# Shaping an antibody against a Zn-dependent protease from Ahrensia

Our target was a Zn-dependent protease from Ahrensia, or possibly one domain of it: MAIEDTTKDWADRFAPDITTLEGIAHLAYAALPQEFRTLTANVPIHISEFPSEDITDDLGLESPFDILGLFEGEGASGKWTPGKKSSGNKLTLFRRAILDYWCENDETLHDIITHIIINELGMHYGLSEIQIADIENALD

We started from this antibody Fv, numbered sequentially along each chain: VH: QVQLQQSGAELVKPGASVKISCKASGYTFTDYYINWVKQRPGKGLEWIGQILPGFDKVNYNGKFKGKATLTADKSSSTAYMQFSSLTSEDSAVYFCARTYEEDPRAMAYWGQGTTLTVSS VL: DIQMTQTTSSLSASLGDRVSISCRASQDIYNYLNWYQQKPDGTVKLLIHYASNLASGVPSRFSGSGFGTDYSLTITNLEQEDIATYFCQQTDSNSYTFGAGTKLEIK

Structure prediction before any mutation:
């Protein structure tokens, strides 16, 4: 009885959609240290299925599955980073690559997305690898 | 408890400058953005910009770049907004607002507002 | 700039009613949408952030919903203190913008 009920529950489920990943990203960001959130407050986080062909070409990627997230904009340096000029700073997470990584790794979507956010934003706002690791360790 | 106390009403002439203050209390002043918002009667709300006092970091609405200057004095926990070259279009109520602890893109604590009247 | 449209400028309702206020963005804003209440005396209060998250101290009869370009604020069991103007705000772009407001009156 219980085994059949469990199988039926999974049979009716859909993969996490963009809206689901948006919610996870918001919760993950909200759990980060207040100093980090204040520093990076002007960076919206978007979810897309894949990077655009322009981005794939500009970065020299062999596959759209090769990146999980991409920061576009000036960050703290004031110099524009890779990709096309945008209307401001933006972090895009790529759903298909994230789900692919999730299927192959023993990590939750929350942890995967948290790590992407910390590393992408930390790097572009001038945090050292040690500072980034300290943020990740404080969450554990 | 978080409080934002704004300076009083201002009556000024066209072409002049004005500086509106927002004194913060009840929290660590350097840790949160202070936003500035314009409200004209019947025109709704316009975001002017924000300042993070601890880092002297200012983000402006492009419409207000060159018009408004946001500053902060850490020793007095006071944020300032200065306007230059005032016109009648600048007559409005101006609010300062601090960001929400749980969402830095939201404005949870608002000052009482400062009425600015530009009249010849 | 991202344009925020509140098509209903004023709304009349009775105590105890359920009302919904609509807000439409000119482009996808990825749930970066806040709701504010401005009382007649001019005081402003955050109600909802990130489309659906209730701010601390706000009664549970307030709720937010929507995604993409279409968002709503819902008030149930309408009370006298809910007489106010309600503004949506997008924070997706670096230049935050507000809707024009919806004025709520109690019959």
């Amino acid at each position: 009885m219980a085994i059949e009920d469990t199988t039926k529950d999974w049979a009716d489920r859909f993969a996490p959609d963009i809206t689901t990943l948006e919610g996870i990203a918001h919760l993950a960001y909200a759990a980060l240290p207040q100093e980090f959130r204040t520093l990076t407050a002007n960076v919206p986080i978007h979810i897309s299925e894949f990077p655009s062909e322009d981005i794939t070409d500009d970065l020299g990627l062999e596959s759209p599955f090769d990146i999980l997230g991409l920061f576009e904009g000036e960050g703290a340096s004031g110099k524009w980073t890779p990709g096309k000029k945008s209307s401001g700073n933006k972090l895009t997470l790529f759903r298909r690559a994230i789900l692919d990584y999730w299927c192959e790794n023993d990590e939750t979507l929350h942890d995967i997305i948290t790590h992407i956010i910390i590393n992408e934003l930390g790097m572009h706002y001038g945090l050292s690898e040690i500072q980034i690791a300290d943020i990740e360790n404080a969450l554990d | 408890q978080v409080q934002l106390q704004q300076s009083g009403a201002e009556l000024v002439k066209p072409g002049a400058s004005v500086k509106i203050s927002c004194k913060a209390s009840g929290y660590t002043f350097t840790d949160y953005y202070i936003n500035w918002v314009k409200q004209r009667p019947g025109k709704g709300l316009e975001w002017i910009g924000q300042i993070l006092p601890g880092f002297d970091k200012v983000n402006y609405n492009g419409k207000f770049k060159g018009k408004a200057t946001l500053t902060a004095d850490k020793s007095s926990s006071t944020a300032y907004m200065q306007f230059s070259s005032l016109t009648s279009e600048d007559s409005a109520v101006y609010f300062c607002a601090r960001t929400y602890e749980e969402d830095p893109r939201a404005m949870a604590y608002w000052g009482q507002g400062t009425t600015l009247t530009v009249s010849s | 700039d991202i344009q925020m449209t509140q098509t209903t400028s004023s709304l009349s309702a009775s105590l105890g009613d359920r009302v919904s206020i609509s807000c439409r963005a000119s482009q996808d804003i990825y749930n970066y949408l806040n709701w504010y209440q401005q009382k007649p005396d001019g005081t402003v209060k955050l109600l909802i952030h990130y489309a659906s998250n209730l701010a601390s101290g706000v009664p549970s009869r307030f709720s937010g919903s929507g995604f993409g370009t279409d968002y709503s604020l819902t008030i149930t069991n309408l009370e006298q203190e809910d007489i106010a103007t309600y503004f949506c705000q997008q924070t997706d772009s670096n230049s935050y913008t507000f809707g024009a407001g919806t004025k709520l009156e109690i019959k």

All structures and binding effects here came from computation, not measurement.

## Aromatic contacts and the rim of the interface

We began with heavy-chain Tyr33Thr + heavy-chain Leu52Asn + light-chain Tyr32Asn. Both heavy-chain residues had rested against target Thr38, while the light-chain tyrosine had covered target Pro44 and hydrogen-bonded to the Ile45 backbone. There was reason to expect that these changes made binding much weaker. The complex could not be modelled reliably, perhaps because smaller, polar side chains gave up too much packing surface. The starting design remained the incumbent.

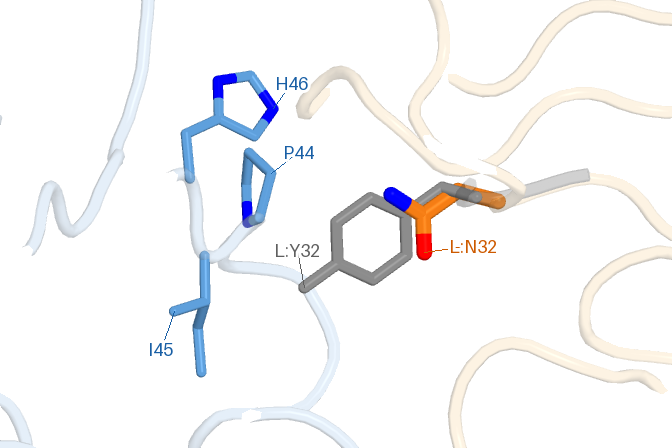
Light-chain Tyr32Asn, with the old side chain gray, the new one orange, and target Pro44, Ile45 and His46 blue. Throughout, dashed lines are the polar contacts of just the one model drawn; the text counts only contacts that most of the models share.

Next came light-chain Tyr30Ser + light-chain His49Ser. The tyrosine had lain against target His46, and the framework histidine had just grazed target His26. The predicted outcome was a steep decline. No dependable structure emerged, but I suspected the lost tyrosine ring, which had made the more substantial contact.

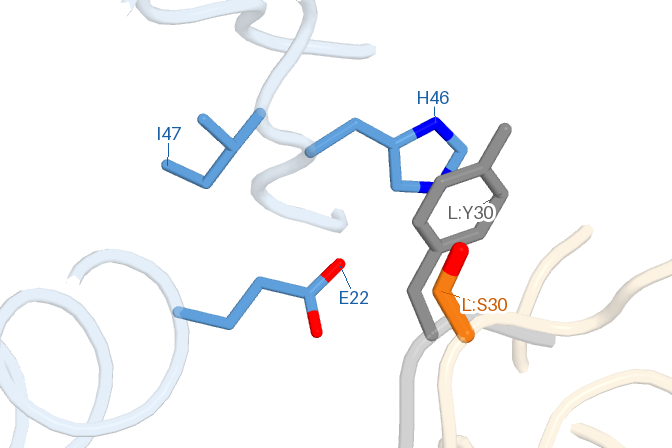
Light-chain Tyr30Ser beside target Glu22, His46 and Ile47.

Heavy-chain Lys57Leu replaced a lysine that only brushed target Leu39 and Asn42. With it swapped in, the antibody was predicted to bind much like the incumbent, which stayed. Leucine found no lasting contact, although heavy-chain Tyr32 gained a hydrogen bond to target Gln34. The lysine had apparently contributed little.

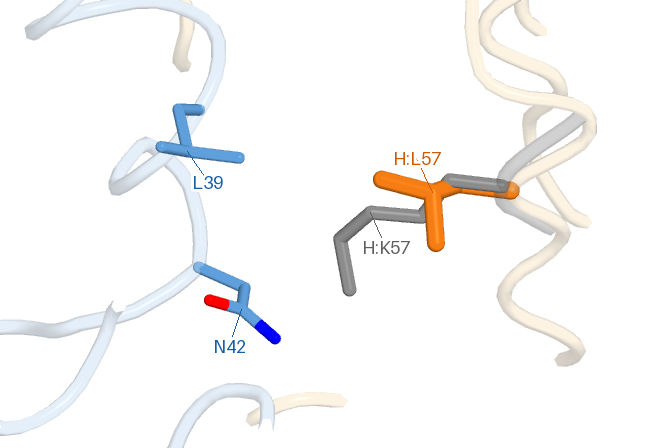
Heavy-chain Lys57Leu near target Leu39 and Asn42.

The fourth trial was heavy-chain Tyr32Lys + heavy-chain Asn59Val + light-chain Tyr32Glu. The heavy-chain tyrosine had touched target Gln34, the asparagine had no regular partner, and the light-chain tyrosine had held target Pro44 and Ile45. We had reason to expect far weaker binding. The antibody's placement was uncertain, though a charged glutamate seemed a poor substitute for a ring lying against nonpolar proline.

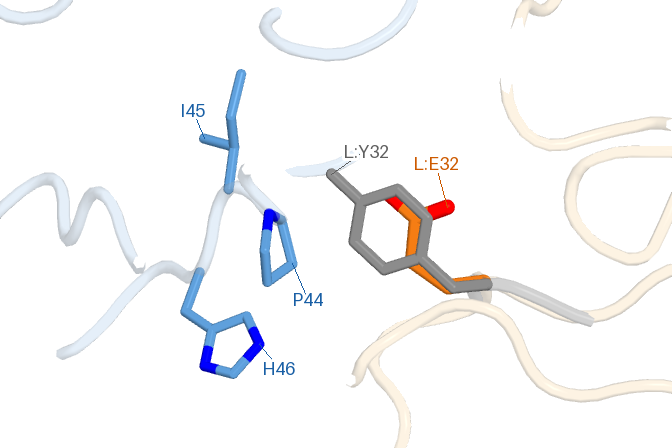
Light-chain Tyr32Glu, laid onto the earlier design's pose, with target Pro44, Ile45 and His46.

## CDR-H3 and its neighbours

Then came heavy-chain Arg105Gln + light-chain Tyr30His + light-chain Asn31Ser. Arginine had hydrogen-bonded to the target's Ala41 backbone and leaned on Pro44, tyrosine had met target His46, and asparagine had bonded to target Glu22. The computed outcome was essentially no change, so the incumbent stayed.

Glutamine kept the backbone bond, and histidine touched target Glu22 and His46, hydrogen-bonding to the latter. Serine lost contact. Elsewhere, light-chain Asn53 lost its bond to target His26, while light-chain Asn94 reached the backbones of target Asn42 and Asn89. Gains and losses may have cancelled.

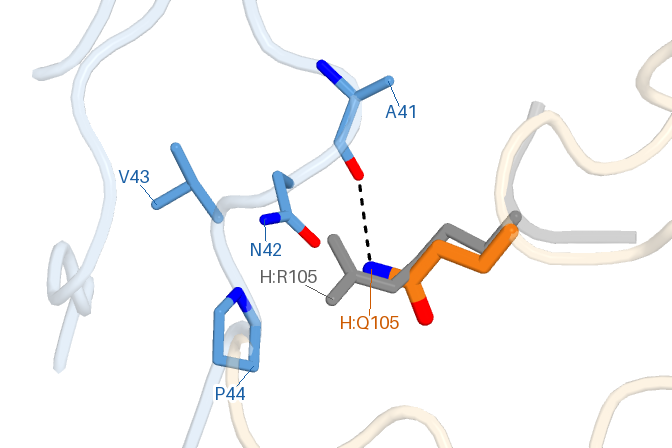
Heavy-chain Arg105Gln alongside target Ala41 through Pro44.

What about heavy-chain Arg105Lys alone, at that same contact with target Ala41 and Pro44? The antibody ended up level with the incumbent in predicted binding, and arginine stayed. Lysine kept the Ala41 bond without the proline packing. Heavy-chain Phe55 and light-chain Asn94 gained contacts, while light-chain bonds to target Glu22 disappeared. A flexible hydrogen-bond donor seemed to be enough here.

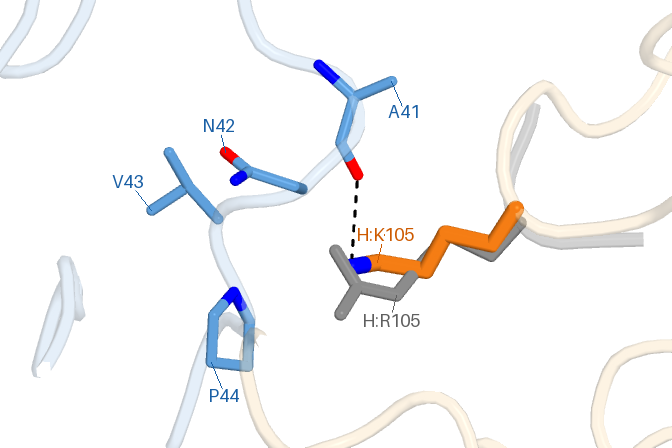
Heavy-chain Arg105Lys alongside target Ala41 through Pro44.

We moved on to heavy-chain Asp103Gly + light-chain Tyr50Leu. Aspartate had skimmed target His26 and Arg37, while tyrosine had rested on target His26 and bonded to the Glu22 backbone. There was reason to expect that the pair weakened binding greatly. Without a trustworthy structure, I could only guess that leucine lacked the necessary flat face, or that glycine loosened CDR-H3.

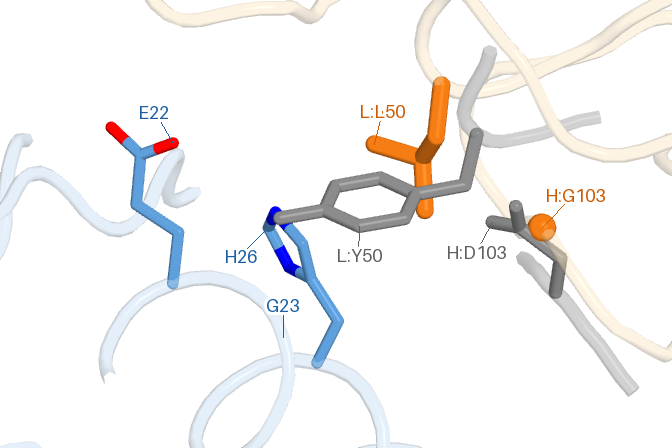
Light-chain Tyr50Leu + heavy-chain Asp103Gly, with target Glu22, Gly23 and His26.

The next change was heavy-chain Pro104Leu, where proline had sat against target Arg37 and Ala41. The predicted outcome was an improvement, and this became the incumbent. Leucine kept both contacts and added target Thr38. Its longer, branched side chain probably filled more of the space where the target's helix gave way to a loop.

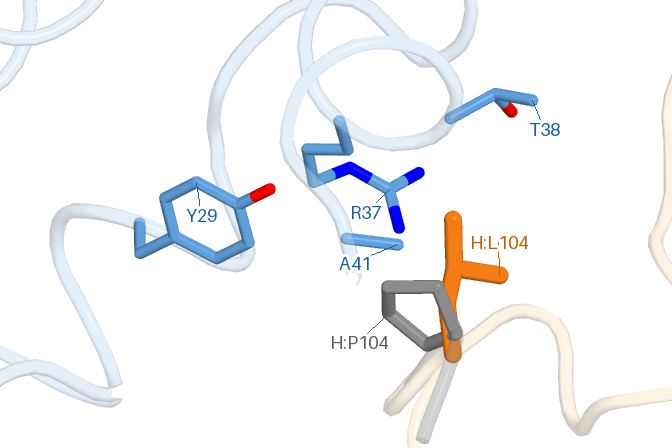
Heavy-chain Pro104Leu among target Tyr29, Arg37, Thr38 and Ala41.

## The loops facing the target's helices

On that design we tried heavy-chain Tyr32Thr + heavy-chain Gln50Arg + heavy-chain Phe55Leu. Only the tyrosine had held a steady contact, with target Gln34. With these swapped in, the antibody was predicted to be a much weaker binder, and its position could not be settled. Losing aromatic surface or crowding in an arginine could each have been responsible.

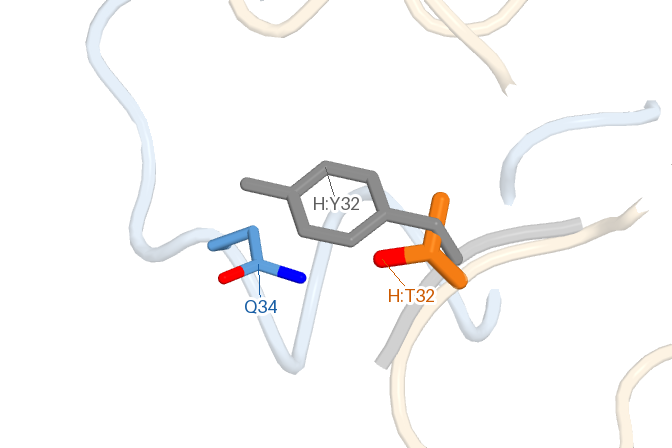
Heavy-chain Tyr32Thr, laid onto the earlier design's pose, with target Gln34.

Light-chain Asn31Arg + light-chain Tyr50Trp followed. Asparagine had hydrogen-bonded to target Glu22, and tyrosine had bonded to that residue's backbone while touching target His26. We had reason to expect stronger binding, and both changes were carried forward.

Arginine formed a salt bridge with target Glu22 and reached the Thr19 backbone. Tryptophan gave up the tyrosine's hydrogen bond but spread across target Glu22 and His26. A complementary charge and a broader ring both plausibly suited this helix, though the trial could not divide the credit.

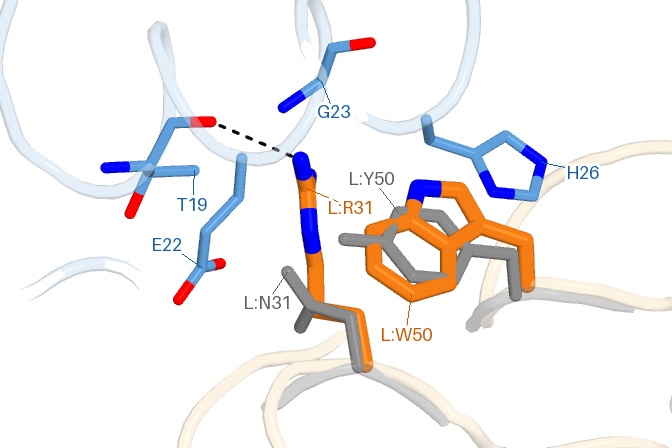
Light-chain Tyr50Trp + light-chain Asn31Arg facing target Thr19, Glu22, Gly23 and His26.

Then we had heavy-chain Arg105Pro + light-chain Arg31Tyr. The heavy-chain arginine had engaged target Ala41 and Pro44, and the light-chain one target Thr19 and Glu22. The computed outcome was a large decline.

Proline, which cannot donate a hydrogen bond, hardly reached target Ala41. Tyrosine bonded to target Thr19 and lay against it and Glu22, but offered no charge. New contacts elsewhere, with target Thr38 and Asn42, apparently could not compensate for the lost backbone bond and salt bridge.

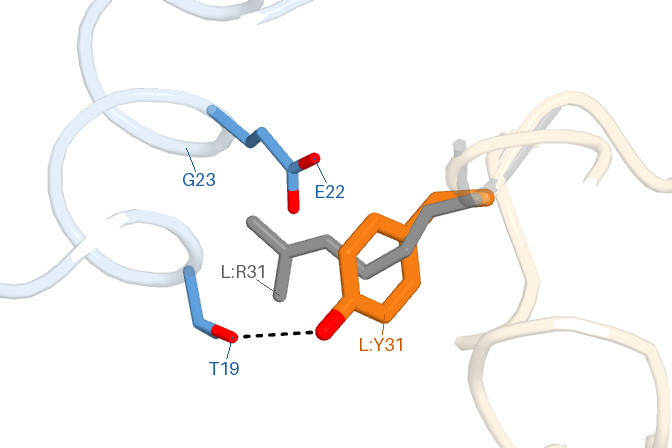
Light-chain Arg31Tyr beside target Thr19, Glu22 and Gly23.

## CDR-L3, CDR-H1 and the target's strand

Our next trial was heavy-chain Tyr33Pro + heavy-chain Arg105Tyr + light-chain Asp92Phe. By now the tyrosine only grazed target Thr38 and Ala41. Arginine still held target Ala41 and Pro44, and aspartate hydrogen-bonded to target His46. The antibody ended up a far weaker binder in the prediction.

Yet contacts were plentiful. Proline met target Thr38, tyrosine bonded to the target's Val43 backbone and covered Val43 and Pro44, and phenylalanine lay against target Pro44 and His46. Hydrogen bonds to target His46, Ala41 and Gln34 were gone, however, so added packing may have been a poor trade for polar pairing.

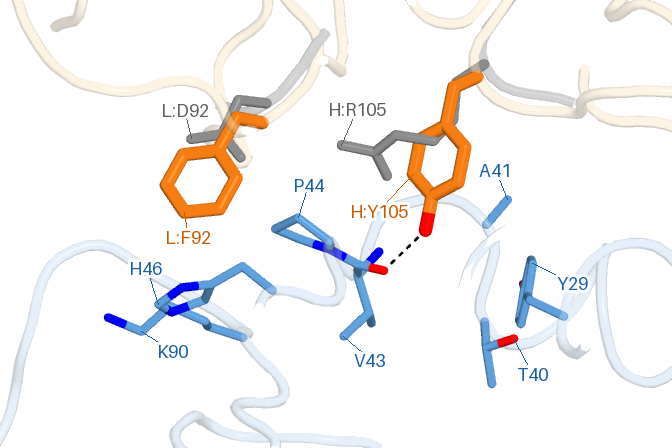
Heavy-chain Arg105Tyr + light-chain Asp92Phe, with target Ala41, Val43, Pro44 and His46.

We then tried heavy-chain Tyr33Ile + light-chain Tyr30Phe + light-chain Asn94Gly. The heavy-chain tyrosine had skimmed target Thr38 and Ala41, the light-chain tyrosine had rested on target His46, and asparagine had brushed target Asn42 and Ser87 through Asn89. There was reason to expect that this set strengthened binding, and it became the incumbent.

Isoleucine settled against target Thr38, phenylalanine kept the His46 contact, and glycine had no steady partner. Heavy-chain Asp31 gained a backbone hydrogen bond with target Thr38, and heavy-chain Phe55 met target Thr38 and Leu39. A closer fit along that helix was a plausible explanation, though no change was isolated.

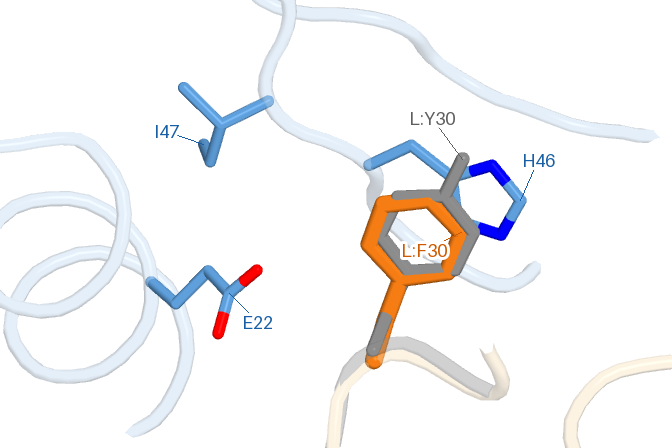
Light-chain Tyr30Phe beside target Glu22, His46 and Ile47.

Light-chain Asp92Arg came next, replacing only the aspartate that bonded to target His46. The predicted outcome was a sharp decline. Arginine touched target Pro44 but lost the histidine bond and brought positive charge close to target Lys90. Repulsion may have contributed, but the missing bond was what this shared with the earlier phenylalanine.

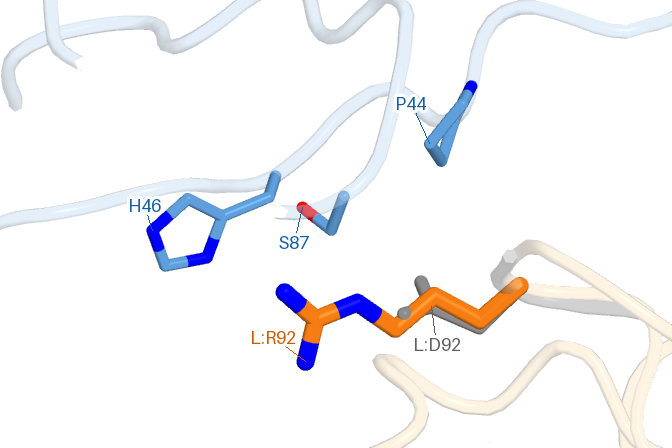
Light-chain Asp92Arg near target Pro44, His46 and Ser87.

Light-chain Gly94Asp put a side chain where glycine had made no regular contact. With it swapped in, modelled binding was about the same, and glycine stayed. Aspartate merely brushed target Gly88, while heavy-chain Arg105 lost a bond to the target's Val43 backbone. This position seemed too peripheral to matter much.

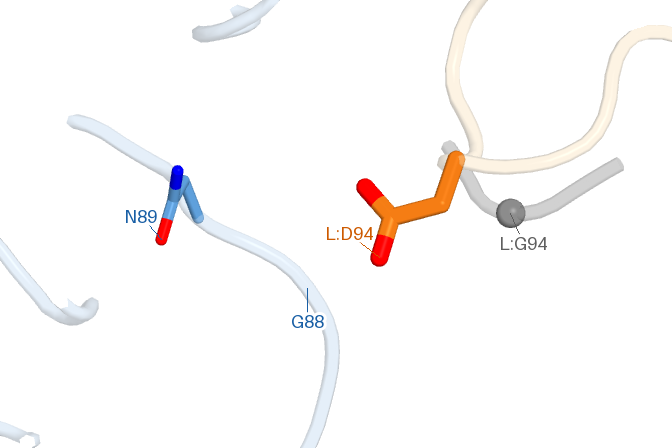
Light-chain Gly94Asp near target Gly88 and Asn89.

## CDR-L2 and CDR-H2

Light-chain Trp50Met replaced the ring that now spanned target Glu22, Gly23 and His26. We had reason to expect much weaker binding. Methionine touched only His26, and although light-chain Asn53 bonded to that histidine, light-chain Arg31 lost its hold on target Thr19 and Glu22. I inferred that a broad, rigid ring both covered the helix and helped position its neighbour.

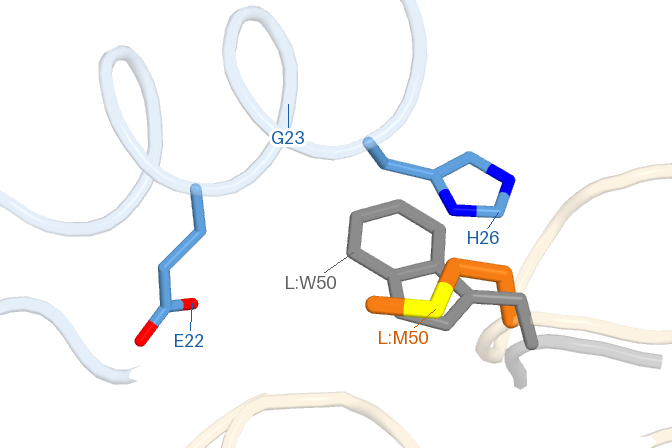
Light-chain Trp50Met facing target Glu22, Gly23 and His26.

Heavy-chain Leu52Ile altered a residue that by now scarcely reached target Thr38. The computed outcome was no real change, and leucine stayed. Isoleucine made the same glancing contact, while heavy-chain Tyr32 lost its bond to target Gln34. With so little contact, the branching of the side chain probably mattered little.

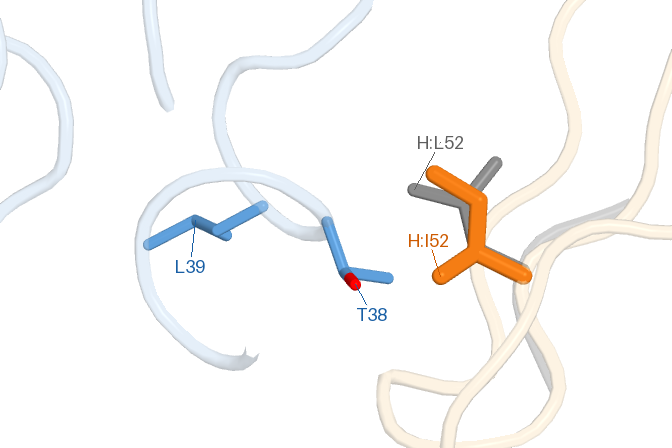
Heavy-chain Leu52Ile near target Thr38 and Leu39.

## The whole interface

The best design carried heavy-chain Tyr33Ile + Pro104Leu and light-chain Tyr30Phe + Asn31Arg + Tyr50Trp + Asn94Gly. It was predicted to bind far better than the start, with a confidently modelled interface.

Here was its sequence: VH: QVQLQQSGAELVKPGASVKISCKASGYTFTDYIINWVKQRPGKGLEWIGQILPGFDKVNYNGKFKGKATLTADKSSSTAYMQFSSLTSEDSAVYFCARTYEEDLRAMAYWGQGTTLTVSS VL: DIQMTQTTSSLSASLGDRVSISCRASQDIFRYLNWYQQKPDGTVKLLIHWASNLASGVPSRFSGSGFGTDYSLTITNLEQEDIATYFCQQTDSGSYTFGAGTKLEIK

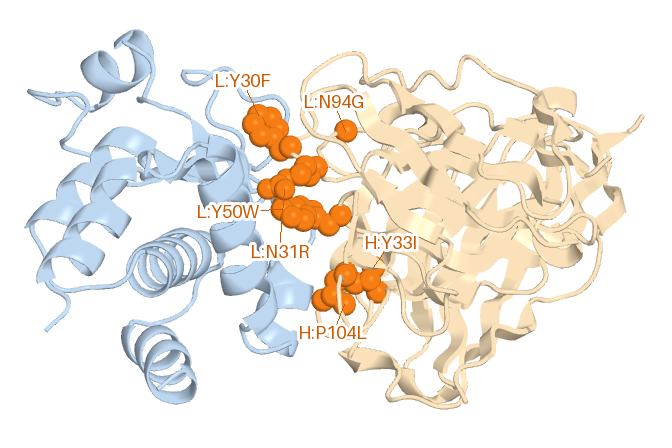
The final complex, with the target pale blue, the antibody pale orange, and side chains that differ from the start as orange spheres.

So what did this target want? Along its helix from Thr19 to His26, the predictions favored a broad aromatic at light-chain position 50, together with an arginine at light-chain 31 to pair with target Glu22. From target Gln34 to Leu39, they favored nonpolar packing, most clearly from leucine at heavy-chain 104. Heavy-chain Ile33 and Phe55 lay alongside, and heavy-chain Asp31 and Tyr32 supplied hydrogen bonds.

Along the target's loop and strand, from Ala41 to His46, they favored a flexible donor at heavy-chain 105, where arginine, lysine and glutamine all reached the backbone. They also favored tyrosine at light-chain 32, a ring at light-chain 30, and aspartate at light-chain 92 to bond with target His46.

The clearest things to avoid, by these predictions, were arginine at light-chain 92 and methionine at light-chain 50. Removing the rings at light-chain 30 and 32 or heavy-chain 32 also looked risky, as did proline or tyrosine at heavy-chain 105, though those changes were only ever tried alongside others.